# Recognition of a pyrophosphokinase by a helical minibinder

Target sequence: MRRYDRAMSHSTTQHALVALGSNLDDPATQLKRAILHLKLHSEGSFVCSSIYRTPPHAMPEGTPDFANAVVRLQTTQSGPELLSFLNSLEVFFGRPANHEKNVSRVLDLDLIALGGVISQTDKLTLPHPRAAVRDFVLQPIVEIWPNYRLPGFEASASELLARLGSSPLQYWDAPDY

Starting binder, 77 residues: QLSPEERRRRREEKERKRRQLRELGEELLALHDQAEMLFKKRGKEGGNSEAFREALKEIKIRSRLIISQFIKLAQQL

The two are predicted to dock like this:
């Protein structure tokens, strides 16, 4: 008989935070489609923020507003495995129907945090390097997990959001799920 | 570096894989529609019944299998 060490199989379930963004003609609907698949992918609990409207930052004139949300899901996947899944969803649901040539930023999925993992590899930085300074990430997190602390941060998401001094994001819609 | 026949074979292989990705995507969209209907029924018929839980479990299992195949195939392109 062989005694296989399951430690390498990621038996521990962790919470992951995923930020979603879209600025298509109907970006709230695009987020809702992606949110459903994130819910199906969760191995346990699933929580989704409201969908918020945010103005585009550092974008050409005439760029539509973004729809933004954050979800918390449970997974036994590693950071690279979860990131690979998110990238595939971006390709599948975010791709324009006509062709590849233009604003392929139909759907953005960012892995914000995975459990307490702190990582800075060529492939993956966790927590997401800009999460602590983005109101469109922090405000949705505060909605679903007010006292959450990004790994490596002493301040909570609520405190980080307050430090930005930003005006509250505009509510756009509720997730259907 | 490559013969014309080898370039043709590589293009045909990539085209087959892209076709397979589209087919997996269509199957995933169909599961999306099934899940959407399932959650709508939950609101009408008193959610969290045994039938609802079994249907959702089946959708989750199939969705994970399709997405796993999609990821593997997409990495080859």
């Amino acid at each position: 008989m062989r005694r296989y060490d399951r430690a390498m199989s990621h038996s521990t379930t962790q919470h992951a935070l995923v930020a979603l963004g879209s600025n298509l003609d109907d970006p709230a609907t695009q987020l809702k489609r992606a949110i459903l698949h994130l819910k199906l992918h969760s191995e346990g609990s699933f929580v989704c923020s409201s969908i918020y409207r945010t103005p585009p930052h550092a974008m050409p004139e005439g760029t539509p507003d973004f729809a933004n949300a954050v979800v918390r899901l449970q997974t036994t996947q590693s950071g690279p495995e979860l990131l690979s899944f998110l990238n595939s969803l971006e390709v599948f649901f975010g791709r324009p129907a006509n062709h590849e040539k233009n604003v392929s930023r139909v759907l953005d999925l960012d892995l914000i945090a995975l459990g307490g993992v702190i990582s800075q590899t060529d492939k993956l930085t966790l927590p997401h390097p800009r999460a602590a300074v983005r109101d469109f990430v922090l405000q949705p997190i505060v909605e679903i997990w007010p006292n959450y602390r990004l790994p490596g941060f002493e301040a909570s998401a609520s405190e980080l959001l307050a430090r930005l001094g930003s005006s509250p994001l505009q509510y756009w819609d509720a997730p259907d799920y | 570096q490559l013969s014309p026949e080898e370039r043709r074979r590589r293009r045909e292989e990539k085209e087959r894989k892209r076709r397979q990705l589209r087919e997996l995507g269509e199957e995933l969209l169909a599961l999306h529609d099934q899940a959407e209907m399932l959650f709508k029924k939950r609101g009408k018929e008193g959610g969290n019944s045994e039938a609802f839980r079994e249907a959702l479990k089946e959708i989750k299992i199939r969705s994970r299998l399709i997405i796993s195949q999609f990821i593997k195939l997409a990495q080859q392109l």

The target is 2-amino-4-hydroxy-6-hydroxymethyldihydropteridine pyrophosphokinase from a gammaproteobacterium. The site comprises two helical stretches, Arg33 to His41 and Ser84 to Phe92, bordered by loop residues Ser42, Glu43, Asp176 and Tyr177.

All structures and binding outcomes here are computational predictions, not measurements. Each mutant is made from, and compared with, the incumbent, the best design so far. The first incumbent is the starting binder, which the model cannot place reliably on the target.

## 1. Gln1 to His

If binder Gln1 is changed to His, predicted binding stays about level. The residue lies in the loop at the amino terminus, and neither version docks convincingly, so no contacts can be assigned.

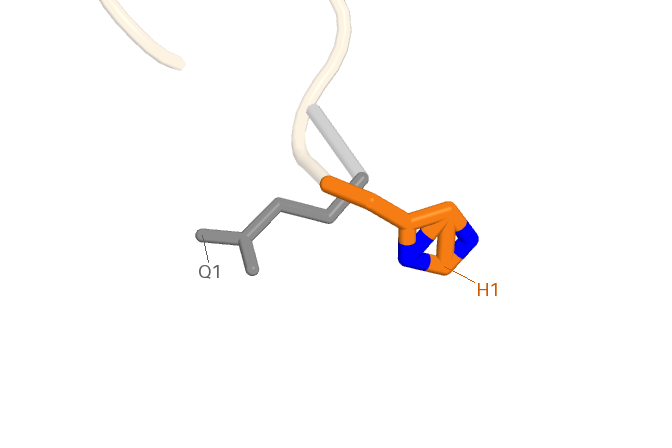
Gln1 to His, with the old binder overlaid on the new pose; old side chains are gray, new ones orange and target residues blue, though none is near enough to draw here. Each close-up shows one of several predicted models, with close polar atoms joined by dashes; the description keeps to bonds found in a majority of the models.

## 2. Ile67 to Lys

The mutant bearing Ile67 to Lys underperforms the incumbent in the prediction. A charge replaces a branched hydrocarbon in the binder's second helix, but without a dependable pose the cause of the loss is unclear.

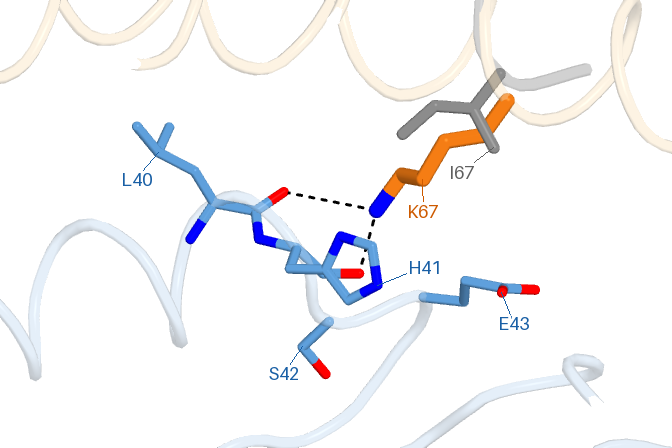
Ile67 to Lys, old binder overlaid on the new pose, with target Leu40, His41, Ser42 and Glu43.

## 3. Glu36 to Gln and Phe70 to Gly

Changing Glu36 to Gln and Phe70 to Gly seems to do little for predicted binding. The first helix loses a charge and the second an aromatic ring. Docking remains uncertain, so this says little about either position.

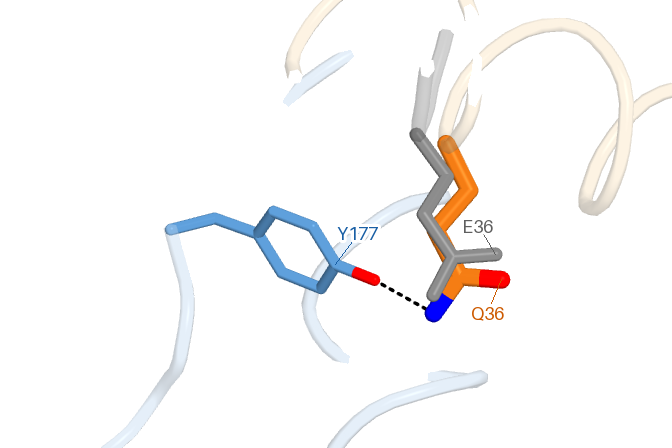
Glu36 to Gln, with target Tyr177.

## 4. Leu56 to Arg

With Leu56 changed to Arg, binding is expected to stay roughly flat. The added charge on the second helix leaves the binder's placement unresolved.

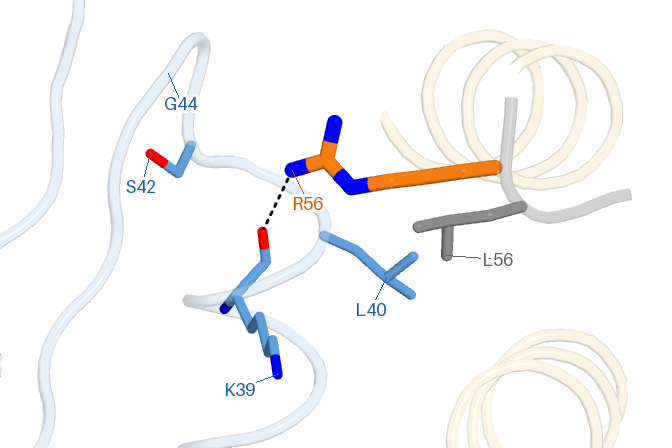
Leu56 to Arg, with target Lys39, Leu40, Ser42 and Gly44.

## 5. Leu29 to Ile

The Leu29 to Ile mutant falls below the incumbent in modelled binding. Isoleucine branches nearer the backbone and generally suits helices less well, which might matter in this first helix, but there are no trustworthy contacts to consult.

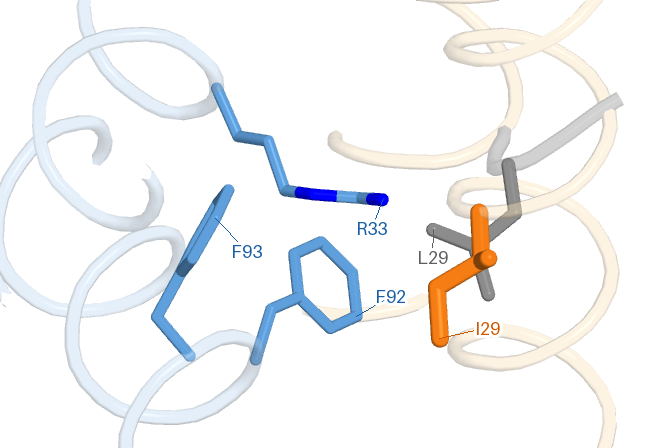
Leu29 to Ile, with target Arg33, Phe92 and Phe93.

## 6. Ser63 to Tyr

The Ser63 to Tyr mutation appears to help predicted binding greatly. Where the serine had no assignable partners, the tyrosine, on the second helix, hydrogen-bonds to target His37 and rests against His37, Leu40, His41 and Phe85.

A phenol suits this mixed surface, offering a ring to the nonpolar side chains and a hydroxyl to histidine. It probably anchors the binder, which now has a defined pose. This mutant becomes the incumbent.

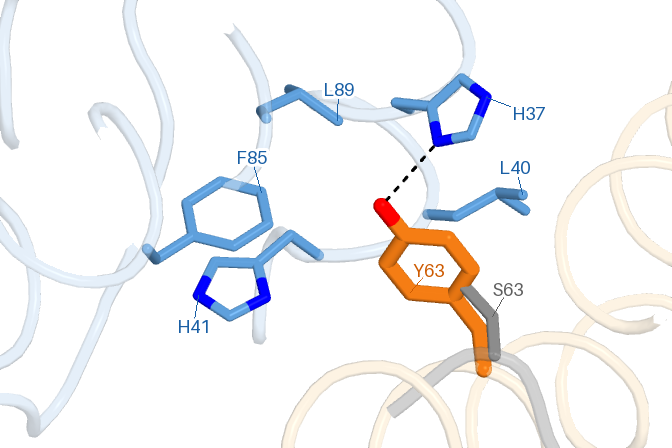
Ser63 to Tyr, with target His37, Leu40, His41, Phe85 and Leu89.

## 7. Gly25 to Ser and Arg64 to His

If Gly25 becomes Ser and Arg64 becomes His, computed binding hardly moves. In the first helix, serine settles against target Phe92, which glycine only grazed. In the second, histidine gives up arginine's salt bridge to target Glu43 and finds no lasting partner. Binder Gln75 also gains a hydrogen bond to target Ser84. Gains and losses may cancel, or all may be minor; neither mutation is kept.

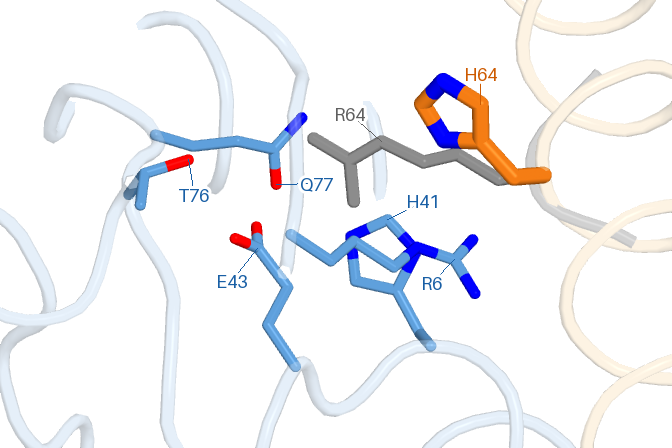
Arg64 to His, with nearby target residues including His41 and Glu43.

## 8. Glu36 to Asp and Ile71 to Thr

The mutant carrying Glu36 to Asp and Ile71 to Thr is predicted to outperform the incumbent. Aspartate preserves the hydrogen bond to target Tyr177 and adds packing against it, although its charge lies close to the like charge of target Asp176.

On the second helix, Ile71 lay against target Phe85. Threonine instead meets target Ser84 and Ser88, hydrogen-bonding to the latter, a reasonable pairing of small hydroxyl-bearing residues. Binder Gln75 bonds to Ser84, while Tyr63 loses touch with Phe85. The credit cannot be divided between the mutations, and both pass into the new incumbent.

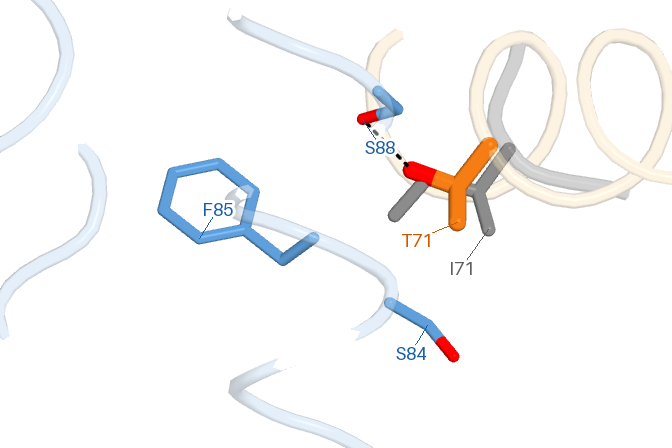
Ile71 to Thr, with target Ser84, Phe85 and Ser88.

## 9. Tyr63 to Trp

Changing Tyr63 to Trp seems to hurt predicted binding severely. Tryptophan still hydrogen-bonds to target His37 and contacts Leu40 and His41, but trades packing on His37 for Phe85. Binder Ile59 parts from target Leu40, while binder His32 gains contact with His37 and Arg64 bonds to the target's Ser42 backbone.

These exchanges hardly explain so large a loss. Since serine also fares poorly, the position probably requires tyrosine's particular size and hydroxyl placement.

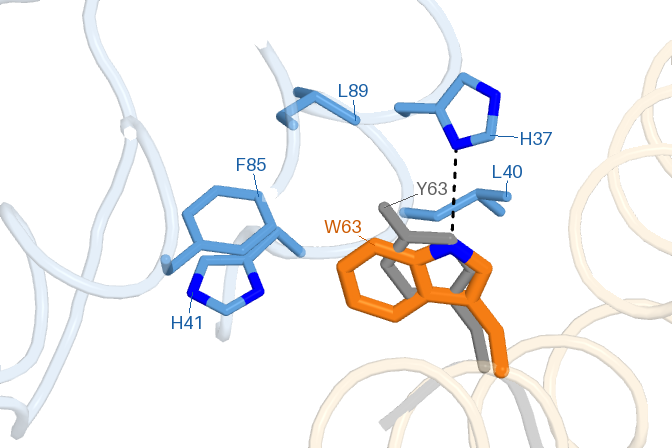
Tyr63 to Trp, with target His37, Leu40, His41, Phe85 and Leu89.

## 10. Leu28 to Phe

When Leu28 is replaced by Phe, predicted binding drops sharply. The leucine, in the first helix, nestles against target Phe92; with phenylalanine, the whole binder loses its reliable pose. Both residues are hydrophobic, so the likely difficulty is fitting a larger, rigid ring into the space.

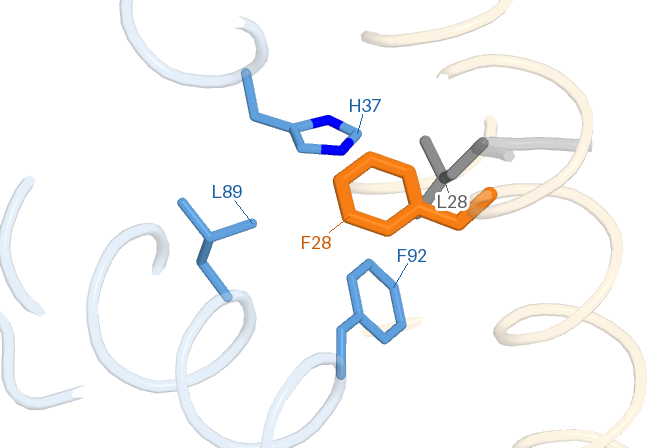
Leu28 to Phe, with target His37, Leu89 and Phe92.

## 11. Ile67 to Met

The Ile67 to Met mutant performs much like the incumbent in the model. Isoleucine touches target Phe85, and the flexible methionine extends this to Ser88 and Leu89. Binder His32 and Arg64 also pick up contacts, without a net benefit.

Together with the earlier loss for lysine, albeit in an undocked binder, this suggests that nonpolar character matters more here than exact shape. Isoleucine stays.

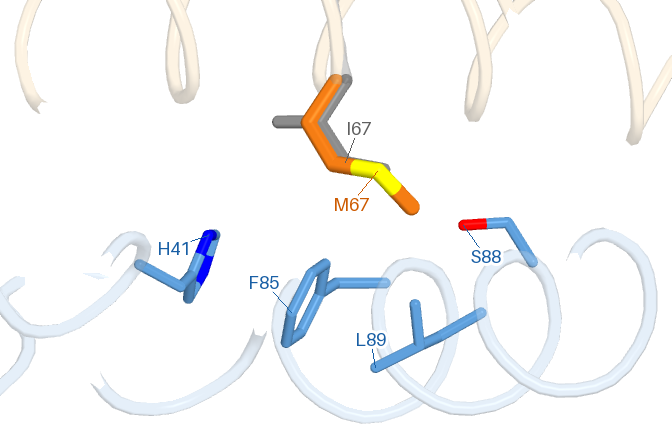
Ile67 to Met, with target His41, Phe85, Ser88 and Leu89.

## 12. Asp36 to Arg and Leu56 to Phe

The combination of Asp36 to Arg and Leu56 to Phe appears to leave predicted binding unchanged. Arginine removes the like-charge pairing with target Asp176 but forfeits the Tyr177 hydrogen bond, only brushing target Leu36 and Tyr177.

Phenylalanine lies against target Lys39 and Leu40, where leucine scarcely reached Leu40, but binder Ile59 loses its own Leu40 contact. Binder His32 gains contacts with target Arg33 and His37. The effects may offset one another, and the incumbent stands.

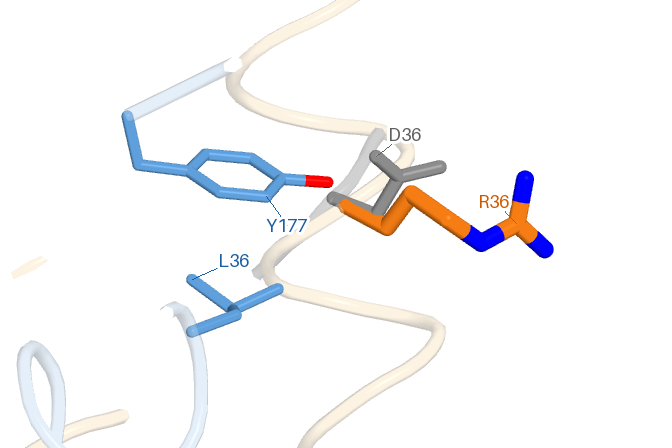
Asp36 to Arg, with target Leu36 and Tyr177.

## 13. Ala35 to Ser and Phe70 to His

If Ala35 is changed to Ser and Phe70 to His, binding is expected to fall steeply. Serine keeps alanine's contacts with target Leu36 and Leu40, but brings a hydroxyl to a nonpolar patch on which the first helix rests. Histidine only skims target Ser88 and Val91, whereas phenylalanine pressed against Ser88 and Phe92. Either mutation could weaken hydrophobic packing, and their shares cannot be separated.

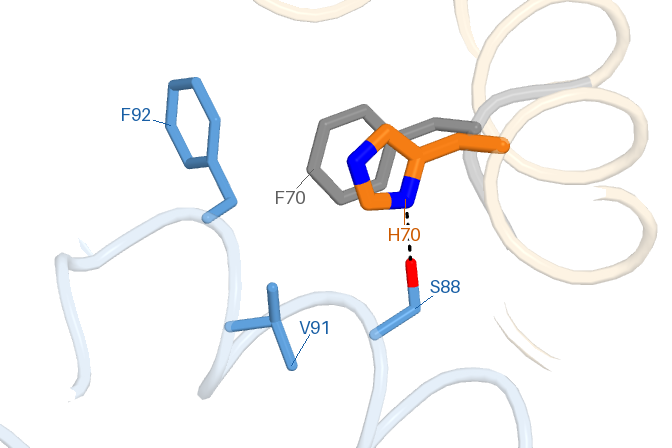
Phe70 to His, with target Ser88, Val91 and Phe92.

## 14. Phe70 to Tyr

The mutant with Phe70 to Tyr roughly matches the incumbent's predicted binding. The ring remains against target Ser88 and Phe92, and a hydrogen bond forms to the Phe92 backbone. Ring packing therefore seems the useful feature; the new bond may merely repay the cost of removing water from the hydroxyl. Phenylalanine is retained.

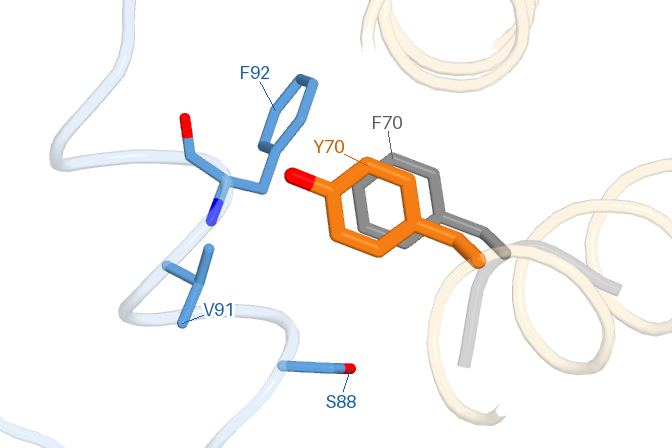
Phe70 to Tyr, with target Ser88, Val91 and Phe92.

## 15. Ala35 to Lys and Asp36 to Ser

Changing Ala35 to Lys and Asp36 to Ser seems to harm predicted binding. Lysine abandons alanine's snug contact with target Leu36 and Leu40, making only glancing contact with Leu40 and Ser42. Serine loses Tyr177 and has no steady replacement.

The pose shifts: binder Leu28 and Leu29 leave target Phe92, and Leu21 takes their place. A long, charged residue at position 35 may displace the helix, although the serine could also contribute.

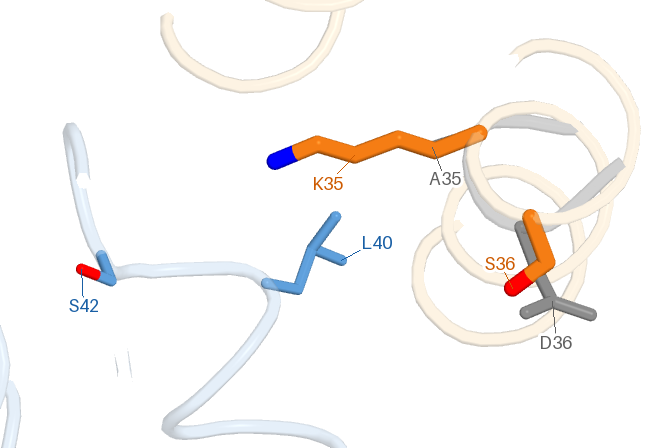
Ala35 to Lys and Asp36 to Ser, old binder overlaid on the new pose, with target Leu40 and Ser42.

## What the target asks of a binder

The best design is mutant 8, carrying Ser63 to Tyr, Glu36 to Asp and Ile71 to Thr. Its interface is confidently modelled, and its predicted binding far exceeds that of the starting binder.

Final sequence: QLSPEERRRRREEKERKRRQLRELGEELLALHDQADMLFKKRGKEGGNSEAFREALKEIKIRYRLIISQFTKLAQQL

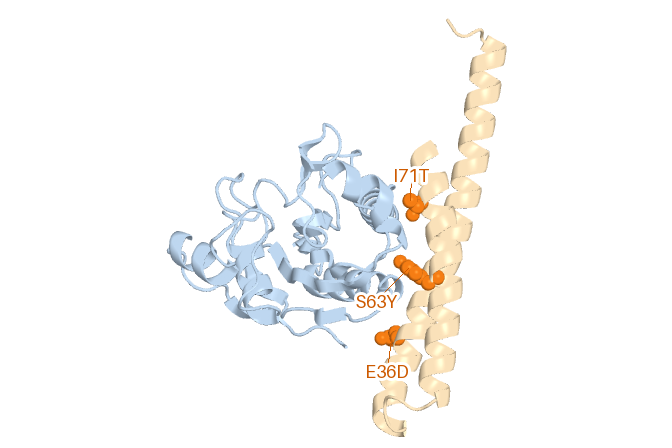
The final complex, with the target pale blue, the binder pale orange and side chains that differ from the start as orange spheres.

Above all, the predictions favor tyrosine at binder position 63, against target His37, Leu40 and His41. Around it they favor fitted nonpolar residues: Leu28, Leu29 and Phe or Tyr at 70 against target Phe92, Ile or Met at 67 against Phe85, and probably a small alanine at 35 against Leu36 and Leu40. Binder His32, Phe39, Ile59 and Lys60 add packing but were never varied.

At the margins, they favor Asp36 and Thr71 as a pair, hydrogen-bonding to target Tyr177 and Ser88, although the aspartate and the Arg64 salt bridge can each be lost in double mutants without a net predicted cost.

They argue against larger rings at 28 and 63 and, less firmly, against isoleucine at 29, lysine at 67, polar residues at 35 and histidine at 70. Additional contacts alone do not ensure better predicted binding.